The surface that this binder covered on its target, a MarR family transcriptional regulator from Hyphomicrobiales, was largely helical and hydrophobic, with a few charged side chains and a stretch of loop. The design was a 76-residue minibinder. Every structure and outcome here was computed, and none was tested at the bench.

Target sequence: MRALSTRLAVQLRLDLTLHSILNVHMRDETPGSRLRQFGMMAVLIELAANGTPLTVSAVTTMTGMTRGAAELILESLEERGLIRHHWTRNSIGRGKARTYEFTV

Starting binder: MTEEEAIEYLVEILQDKFGDEFKNPGEMLRLIFRYARKSEKAKKLLLLYAEDYVEKNPSEENKKKYEEFKKLLEEN

Co-folded model of the target and the binder:
């Protein structure tokens, strides 16, 4: 992995996010919702750069937002096709956690 | 205007877009601001929000803050 390649991946993801937000209008979507969706992609990219698994808990720890607020935004990004999730077992084995990944 | 002052400005003008469930959007707005300095599309998006705020809340103080923010954002 090269520093230039990593920088290009970040640029691509944010540009695709802006393209999707500006060109695909979801019903009942507000300008504030679009700003939050763009910001959430930036948060996920920062977490990934730090090697942190992309989970709701990681987002809430970094941003201080509620879990409910974070989940709504992440669902919107999934609807746009910018991320998807899979279920992973936690290391304790007591449950499943939704872990996100970028689609690009 | 410093970067920290720009982030405080963004929080002030946009905090109602985040609602009560997002008590301090500062970290998210910092990341958006830093990207916007590198991307003309993101820059235009941020300026649209700032312009809307000034249009809805006209005052000499708000116009001055907008112009200072725009100048900082367009530098580099």

At the start, the binder's first helix lay against target G32, L35 and R36, and the following loop reached target M65. Its second helix covered target L14, F38, G39, A42, V43 and E46, while its third met target P31 and L35. Each mutant was built on the best design so far, the reference, and compared with it. Residues belong to the binder unless marked as the target's.

## Mutant 1: Y35I

Y35I, in the second helix, gave a poorer predicted binder than the starting design. The tyrosine had rested against target L14. Isoleucine is hydrophobic too, though shorter, but this complex could not be modelled reliably, so its contacts were unknown.

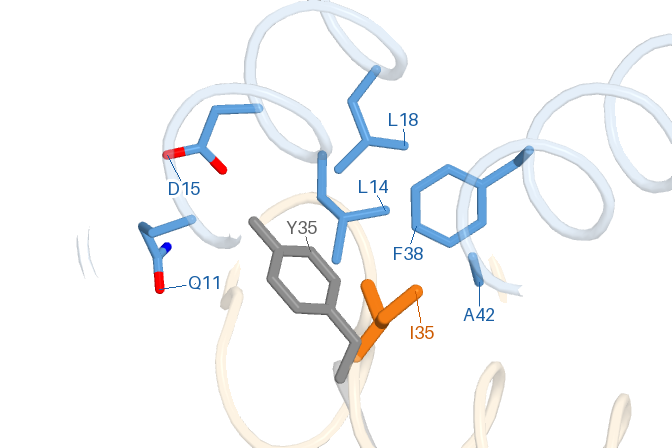
Y35I laid onto the reference pose near target L14, F38 and A42, with the old side chain gray, the new one orange and target residues blue. In every panel, a dashed line is a polar contact in that particular model; the text follows the consensus of the predictions, so the two can differ.

## Mutant 2: E21R, F22Q, A42L

With E21R, F22Q and A42L together, computed binding went down. F22 had leaned on target M65, whereas E21 only grazed target M65, T66 and A69, and A42 grazed target L18 and F38. The mutations reversed a charge, removed an aromatic ring and added bulk. No dependable pose emerged, and their effects could not be separated.

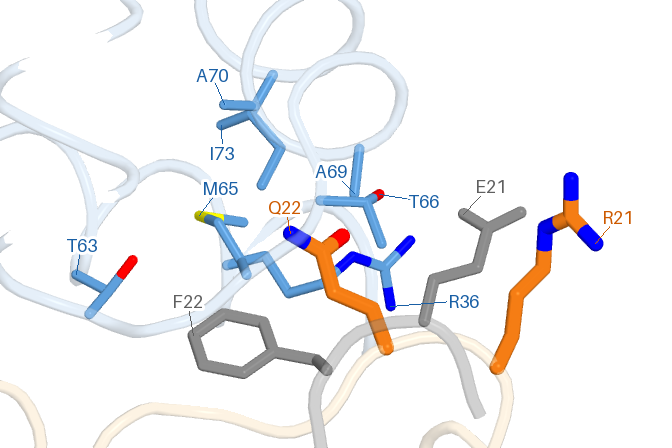
F22Q and E21R laid onto the reference pose near target R36, M65, T66 and A69.

## Mutant 3: E21A

E21A on its own ranked lower. The glutamate, in the first helix, had only brushed target M65, T66 and A69, and the alanine mutant's placement was uncertain. Perhaps an acidic group was useful near target R36, but such faint contacts did not explain the loss.

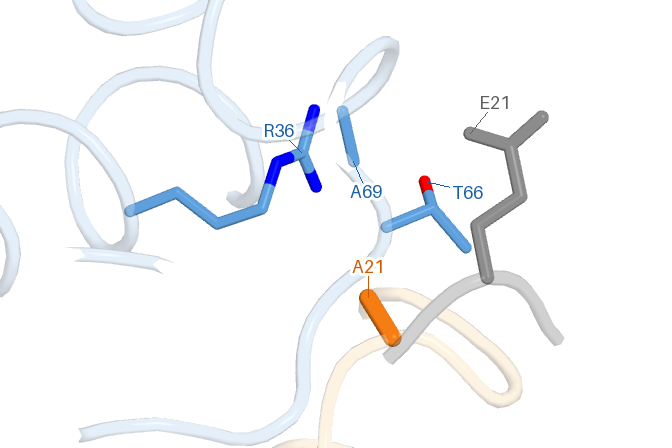
E21A laid onto the reference pose beside target R36, T66 and A69.

## Mutant 4: E21M, F22L, Y35R

The combination of E21M, F22L and Y35R was expected to be a weaker binder. It removed the same acid, shrank the side chain against target M65, and put a positive charge where tyrosine had met hydrophobic target L14. Any of these might have mattered, and there was no trustworthy pose to consult.

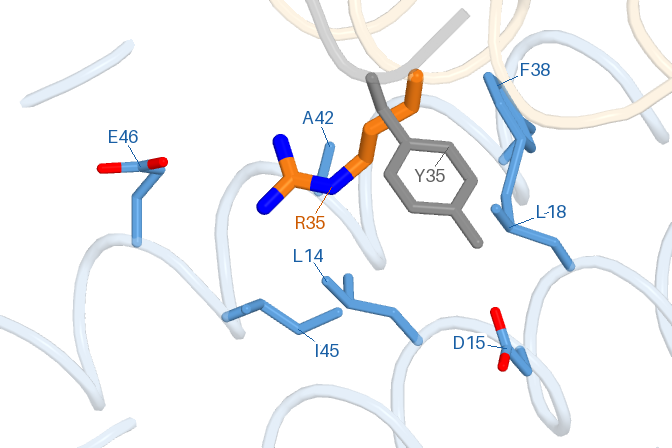
Y35R among target L14, L18, F38 and E46.

## Mutant 5: E27I

E27I, in the second helix, improved the modelled interface and became the reference. The glutamate had hardly reached target M62, while isoleucine settled against it, probably a better partner for a nonpolar methionine. Nearby, M28 gained target M40, I32 gained target L35, and R34 formed a salt bridge with target E46. These apparently outweighed the lost contacts of K17 with target G32 and F18 with target L35, and Y49's lost hydrogen bond to the target P31 backbone.

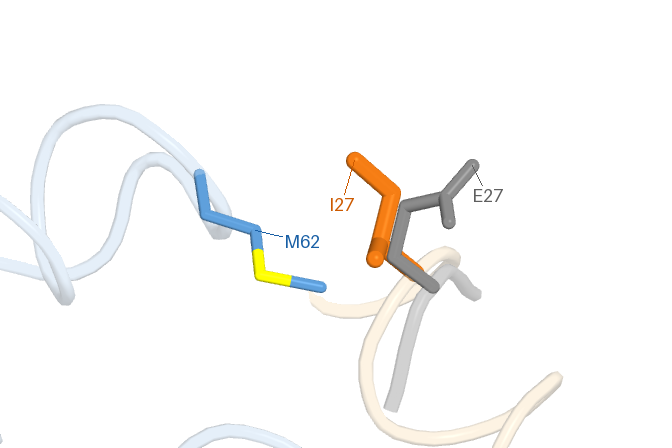
E27I next to target M62.

## Mutant 6: Y35A

Computed binding fell sharply with Y35A. In the new reference, the tyrosine lay against target L14, F38 and A42 and hydrogen-bonded to target E46. The mutant could not be placed with confidence; a lone methyl group presumably left too much of this hydrophobic patch uncovered.

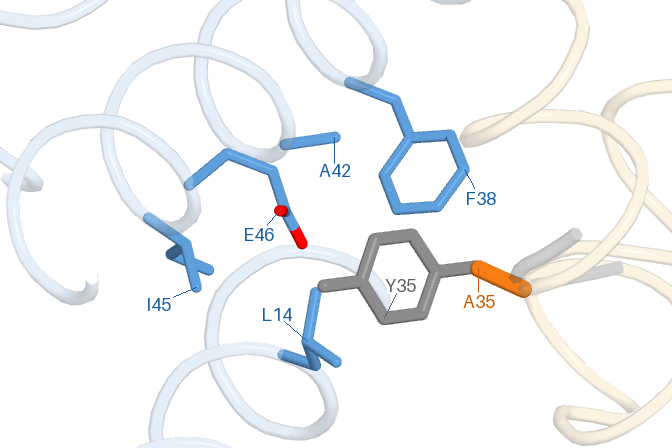
Y35A laid onto the reference pose near target L14, F38, A42 and E46.

## Mutant 7: L14M, K41Q, Y49F

L14M, K41Q and Y49F together made a far better predicted binder, and all three were carried forward. In the first helix, M14 kept the leucine's contact with target L35 and added target R36. In the third, Q41 retained target L18 and L22 but gave up the lysine's salt bridge to target D15 and its contact with target H19. F49 stayed on target G32 and L35 while leaving target P31.

Elsewhere, F18 gained target G32, F22 gained target R36, and E21 formed a salt bridge with that arginine. Y35 lost its hydrogen bond to target E46, M28 left target M40, and L45 left target L22. Closer packing around target R36 may have helped, but no single mutation could be credited.

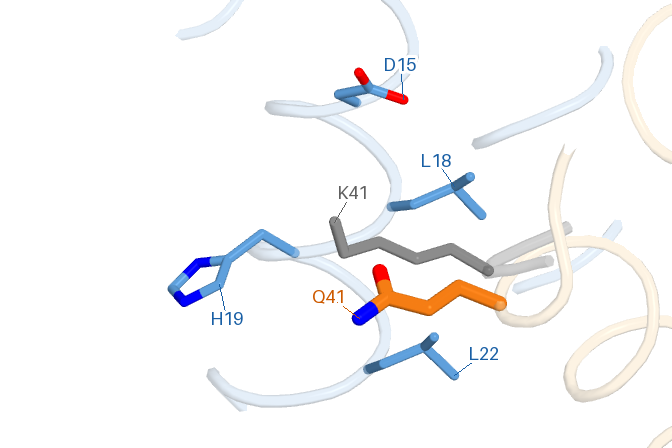
K41Q beside target D15, L18, H19 and L22.

## Mutant 8: Y35H

Y35H left computed binding about where it was, and was not kept. The tyrosine now contacted only target L14, and histidine met both target L14 and F38. A smaller, more polar ring seemed to cover the patch adequately, suggesting that the tyrosine hydroxyl was dispensable here.

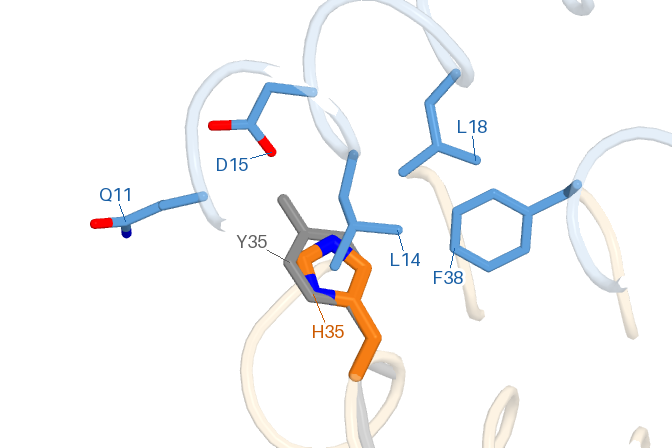
Y35H near target L14, L18 and F38.

## Mutant 9: I27Y, L45V, D52I

Under I27Y, L45V and D52I, the modelled interface deteriorated badly. I27 had lain against target M62, L45 against target R34, L35 and F38, and D52 against target P31. Valine may have left a gap, or tyrosine may have been too bulky, but with three mutations and no credible pose the cause stayed open.

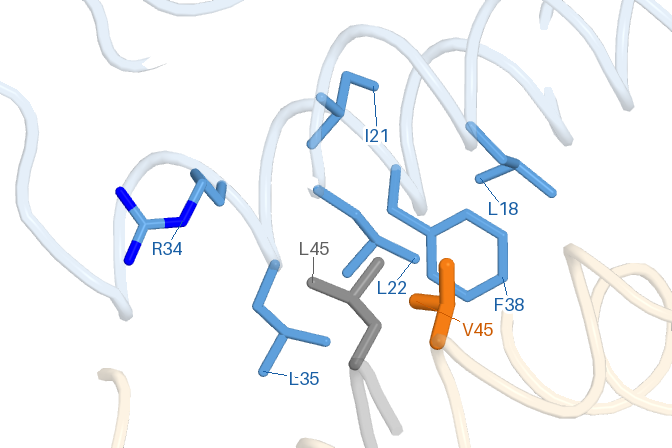
L45V among target L18, I21, L22, R34, L35 and F38.

## Mutant 10: E21D

E21D ranked level with the reference, which was retained. Aspartate kept the backbone-to-backbone hydrogen bond with target T66 and rested against that residue, but lost the salt bridge to target R36 and the contact with target A69. F18 also left target G32, and F22 left target T63. The salt bridge itself thus appeared to be worth little, at least while the position stayed acidic.

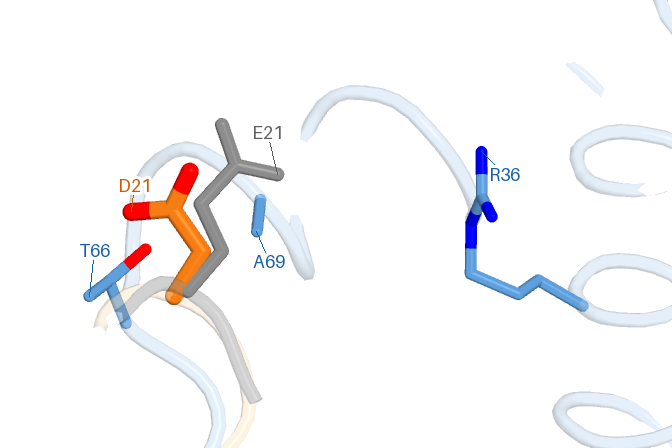
E21D beside target R36, T66 and A69.

## Mutant 11: N24L

N24L, in the loop after the first helix, was expected to be a much weaker binder. The asparagine's backbone had hydrogen-bonded to that of target T63. Leucine instead met target L35 and R36, and the pose shifted. F18 gained target P31 and F22 gained target G32 and L35, while M14, F18 and E21 all lost their contacts with target R36. Asparagine favors turn conformations that leucine adopts less readily, so it may have held the loop in register.

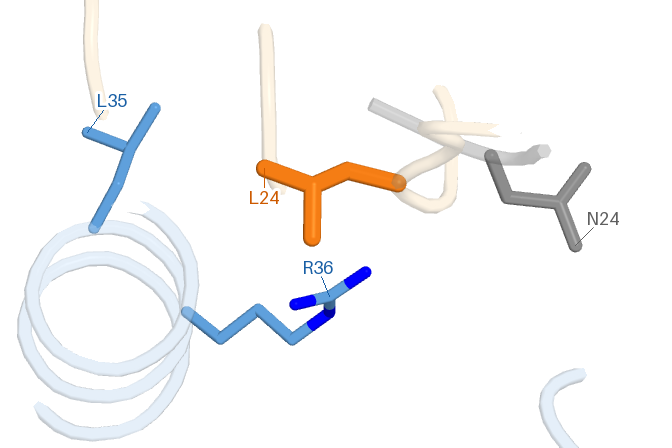
N24L near target L35 and R36, with the old binder laid onto the new pose.

## Mutant 12: Y35I

Y35I, now on a background with four other mutations, raised computed binding and became the reference. Where tyrosine had contacted target L14 alone, isoleucine engaged both target L14 and F38, and K44 and L45 each gained target L22. The compact side chain may have let the third helix sit closer. Since the same mutation had ranked lower in the starting design, its value evidently depended on the surrounding interface.

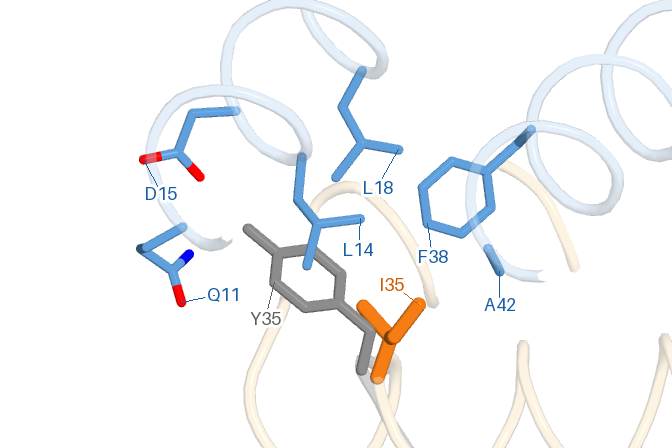
Y35I among target L14, L18, F38 and A42.

## Mutant 13: Q41M

Q41M produced a much poorer predicted binder, with no reliable pose. The glutamine had lain against target L18 and L22, which might seem good company for methionine. Both lysine and glutamine, however, offer a carbon chain with a polar tip, and that tip may have suited the neighborhood of target D15 and H19. The contacts alone did not account for so large a drop.

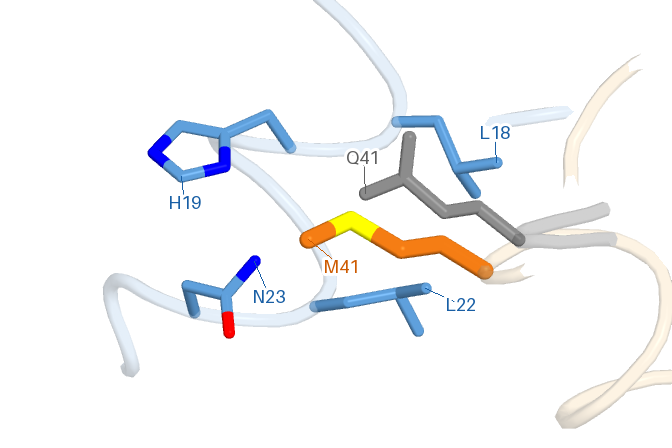
Q41M beside target L18, H19, L22 and N23.

## Mutant 14: L45M

L45M ranked far lower. The leucine, in the third helix, had nestled among target L18, I21, L22, R34 and F38. Methionine is similar in size but unbranched and more flexible, and the resulting arrangement was too uncertain to read. This pocket probably selected for leucine's shape as well as its hydrophobicity, which would also fit the earlier mutant containing valine.

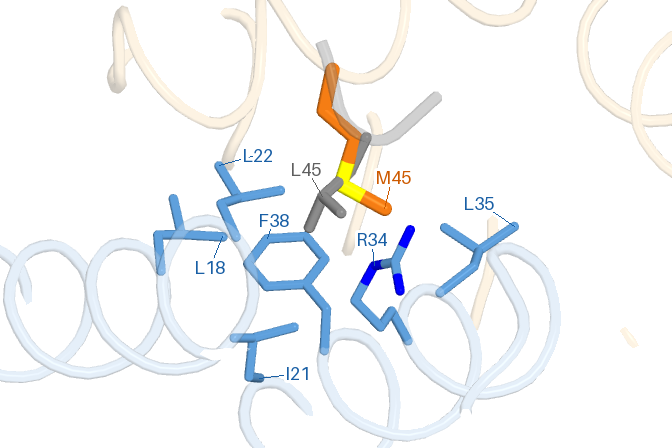
L45M among target L18, I21, L22, R34 and F38.

## Mutant 15: D52E

With D52E the modelled interface was essentially unchanged, and the aspartate stayed. Both acids, further along the third helix, touched target P31. An extra methylene brought no new partner, as might be expected at the edge of a site.

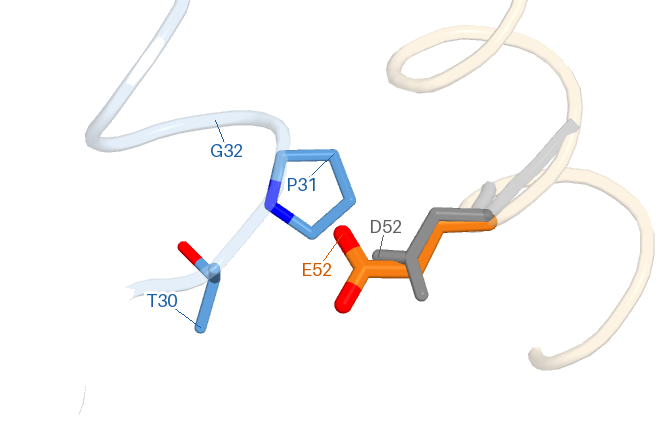
D52E near target T30, P31 and G32.

## Mutant 16: L46F

L46F sent computed binding steeply down. Phenylalanine contacted target L35 just as leucine had, and M28 gained target M65 while F49 gained target P31. Both salt bridges disappeared, however: E21 with target R36, and R34 with target E46. Changes so widely spread suggested that the larger ring disturbed how the binder's helices sat on the target.

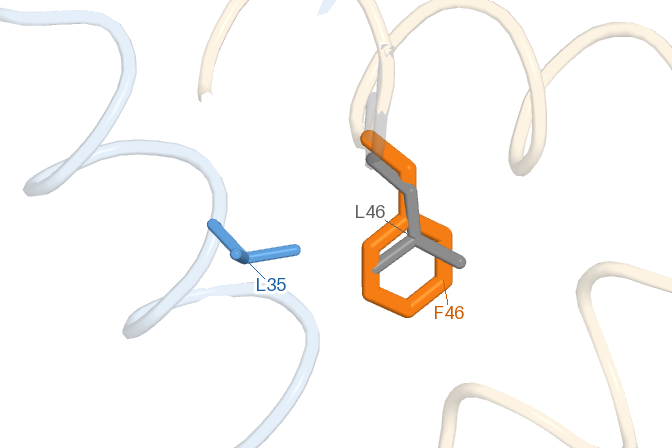
L46F against target L35.

## Mutant 17: L46Q

The L46Q mutant was expected to bind more weakly. Glutamine only skimmed target L35, where leucine had made proper contact, and M14 lost that target residue too. A polar amide was probably a poor fit in this hydrophobic cluster. Taken with phenylalanine, it suggested that position 46 needed a nonpolar side chain of moderate size.

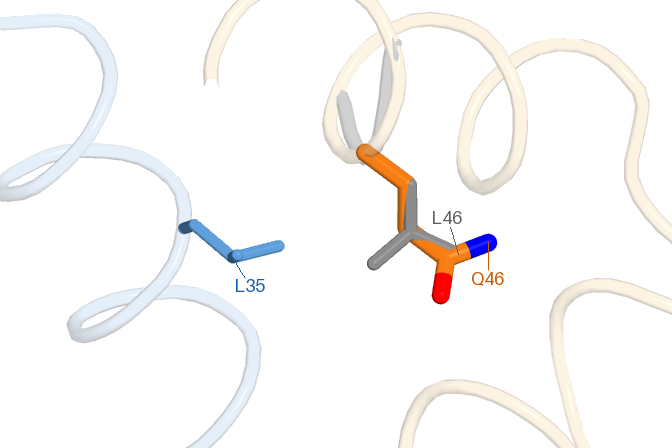
L46Q next to target L35.

## Mutant 18: E21D, I35Y, L48A

E21D, I35Y and L48A in combination ranked lower. Aspartate again kept the backbone bond to target T66 while losing target R36 and A69. Tyrosine added target A42 to the contacts with target L14 and F38. L48 had grazed target L22 and P31, and alanine grazed only the proline. Meanwhile M14 lost target L35 and R36, and K44 lost target L22. Undoing Y35I was a plausible contributor, given that E21D had been neutral earlier, but L48A was never tested alone.

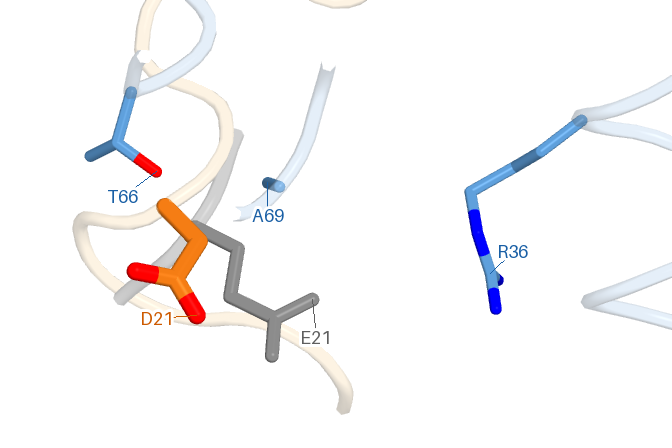
E21D in the triple mutant, beside target R36, T66 and A69.

## Mutant 19: D20H

D20H made no real difference to computed binding and was not adopted. Either side chain, in the first helix, made only glancing contact with target T66. M14's contact and E21's salt bridge with target R36 both vanished without evident cost, again suggesting that this bridge was not essential.

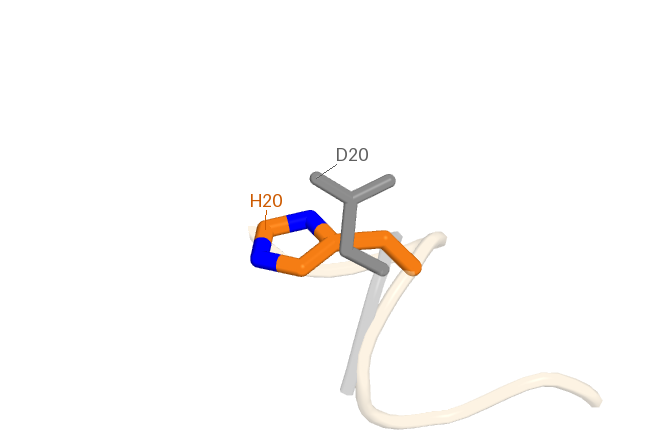
D20H, with no target residue close enough to be drawn.

## What the predictions favored

The best design was mutant 12, carrying L14M, E27I, Y35I, K41Q and Y49F. It was a far better predicted binder than the start, and its interface was modelled with confidence.

Final binder: MTEEEAIEYLVEIMQDKFGDEFKNPGIMLRLIFRIARKSEQAKKLLLLFAEDYVEKNPSEENKKKYEEFKKLLEEN

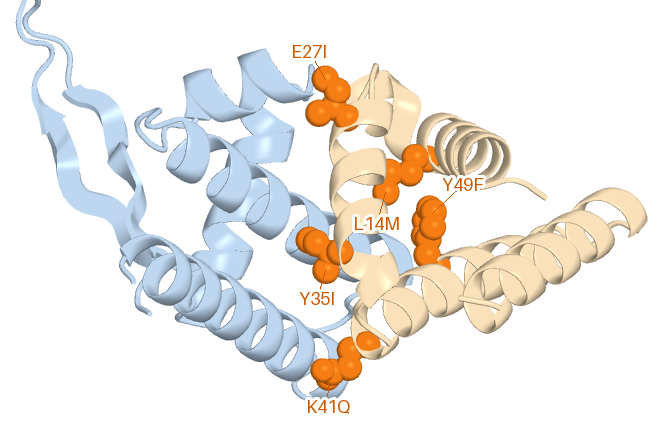
The final complex, with the target pale blue, the binder pale orange and side chains that differ from the start shown as orange spheres.

Above all, the predictions favored well-fitted aliphatic side chains: leucine at 45 in the pocket formed by target L18, I21, L22, R34 and F38, leucine at 46 on target L35, and isoleucine at 27 on target M62. Position 35 needed enough bulk to cover target L14 and F38, with isoleucine preferred only once the other mutations were present. M28, L31 and I32 covered the target helix from L35 to E46, and M14, F18, F22 and F49 gathered around target G32, L35 and R36, although none of these was tested individually.

Among the polar positions, the predictions favored glutamine over methionine at 41, asparagine at 24 where the loop backbone paired with target T63, and probably an acid at 21 near target R36 and T66. Positions 20 and 52 tolerated the single mutation tried alone at each. The things to avoid were alanine at 21 or 35, a large ring or polar amide at 46, and the assumption that any hydrophobic residue would suit a hydrophobic surface: leucine at 24 and methionine at 41 or 45 each lowered computed binding sharply.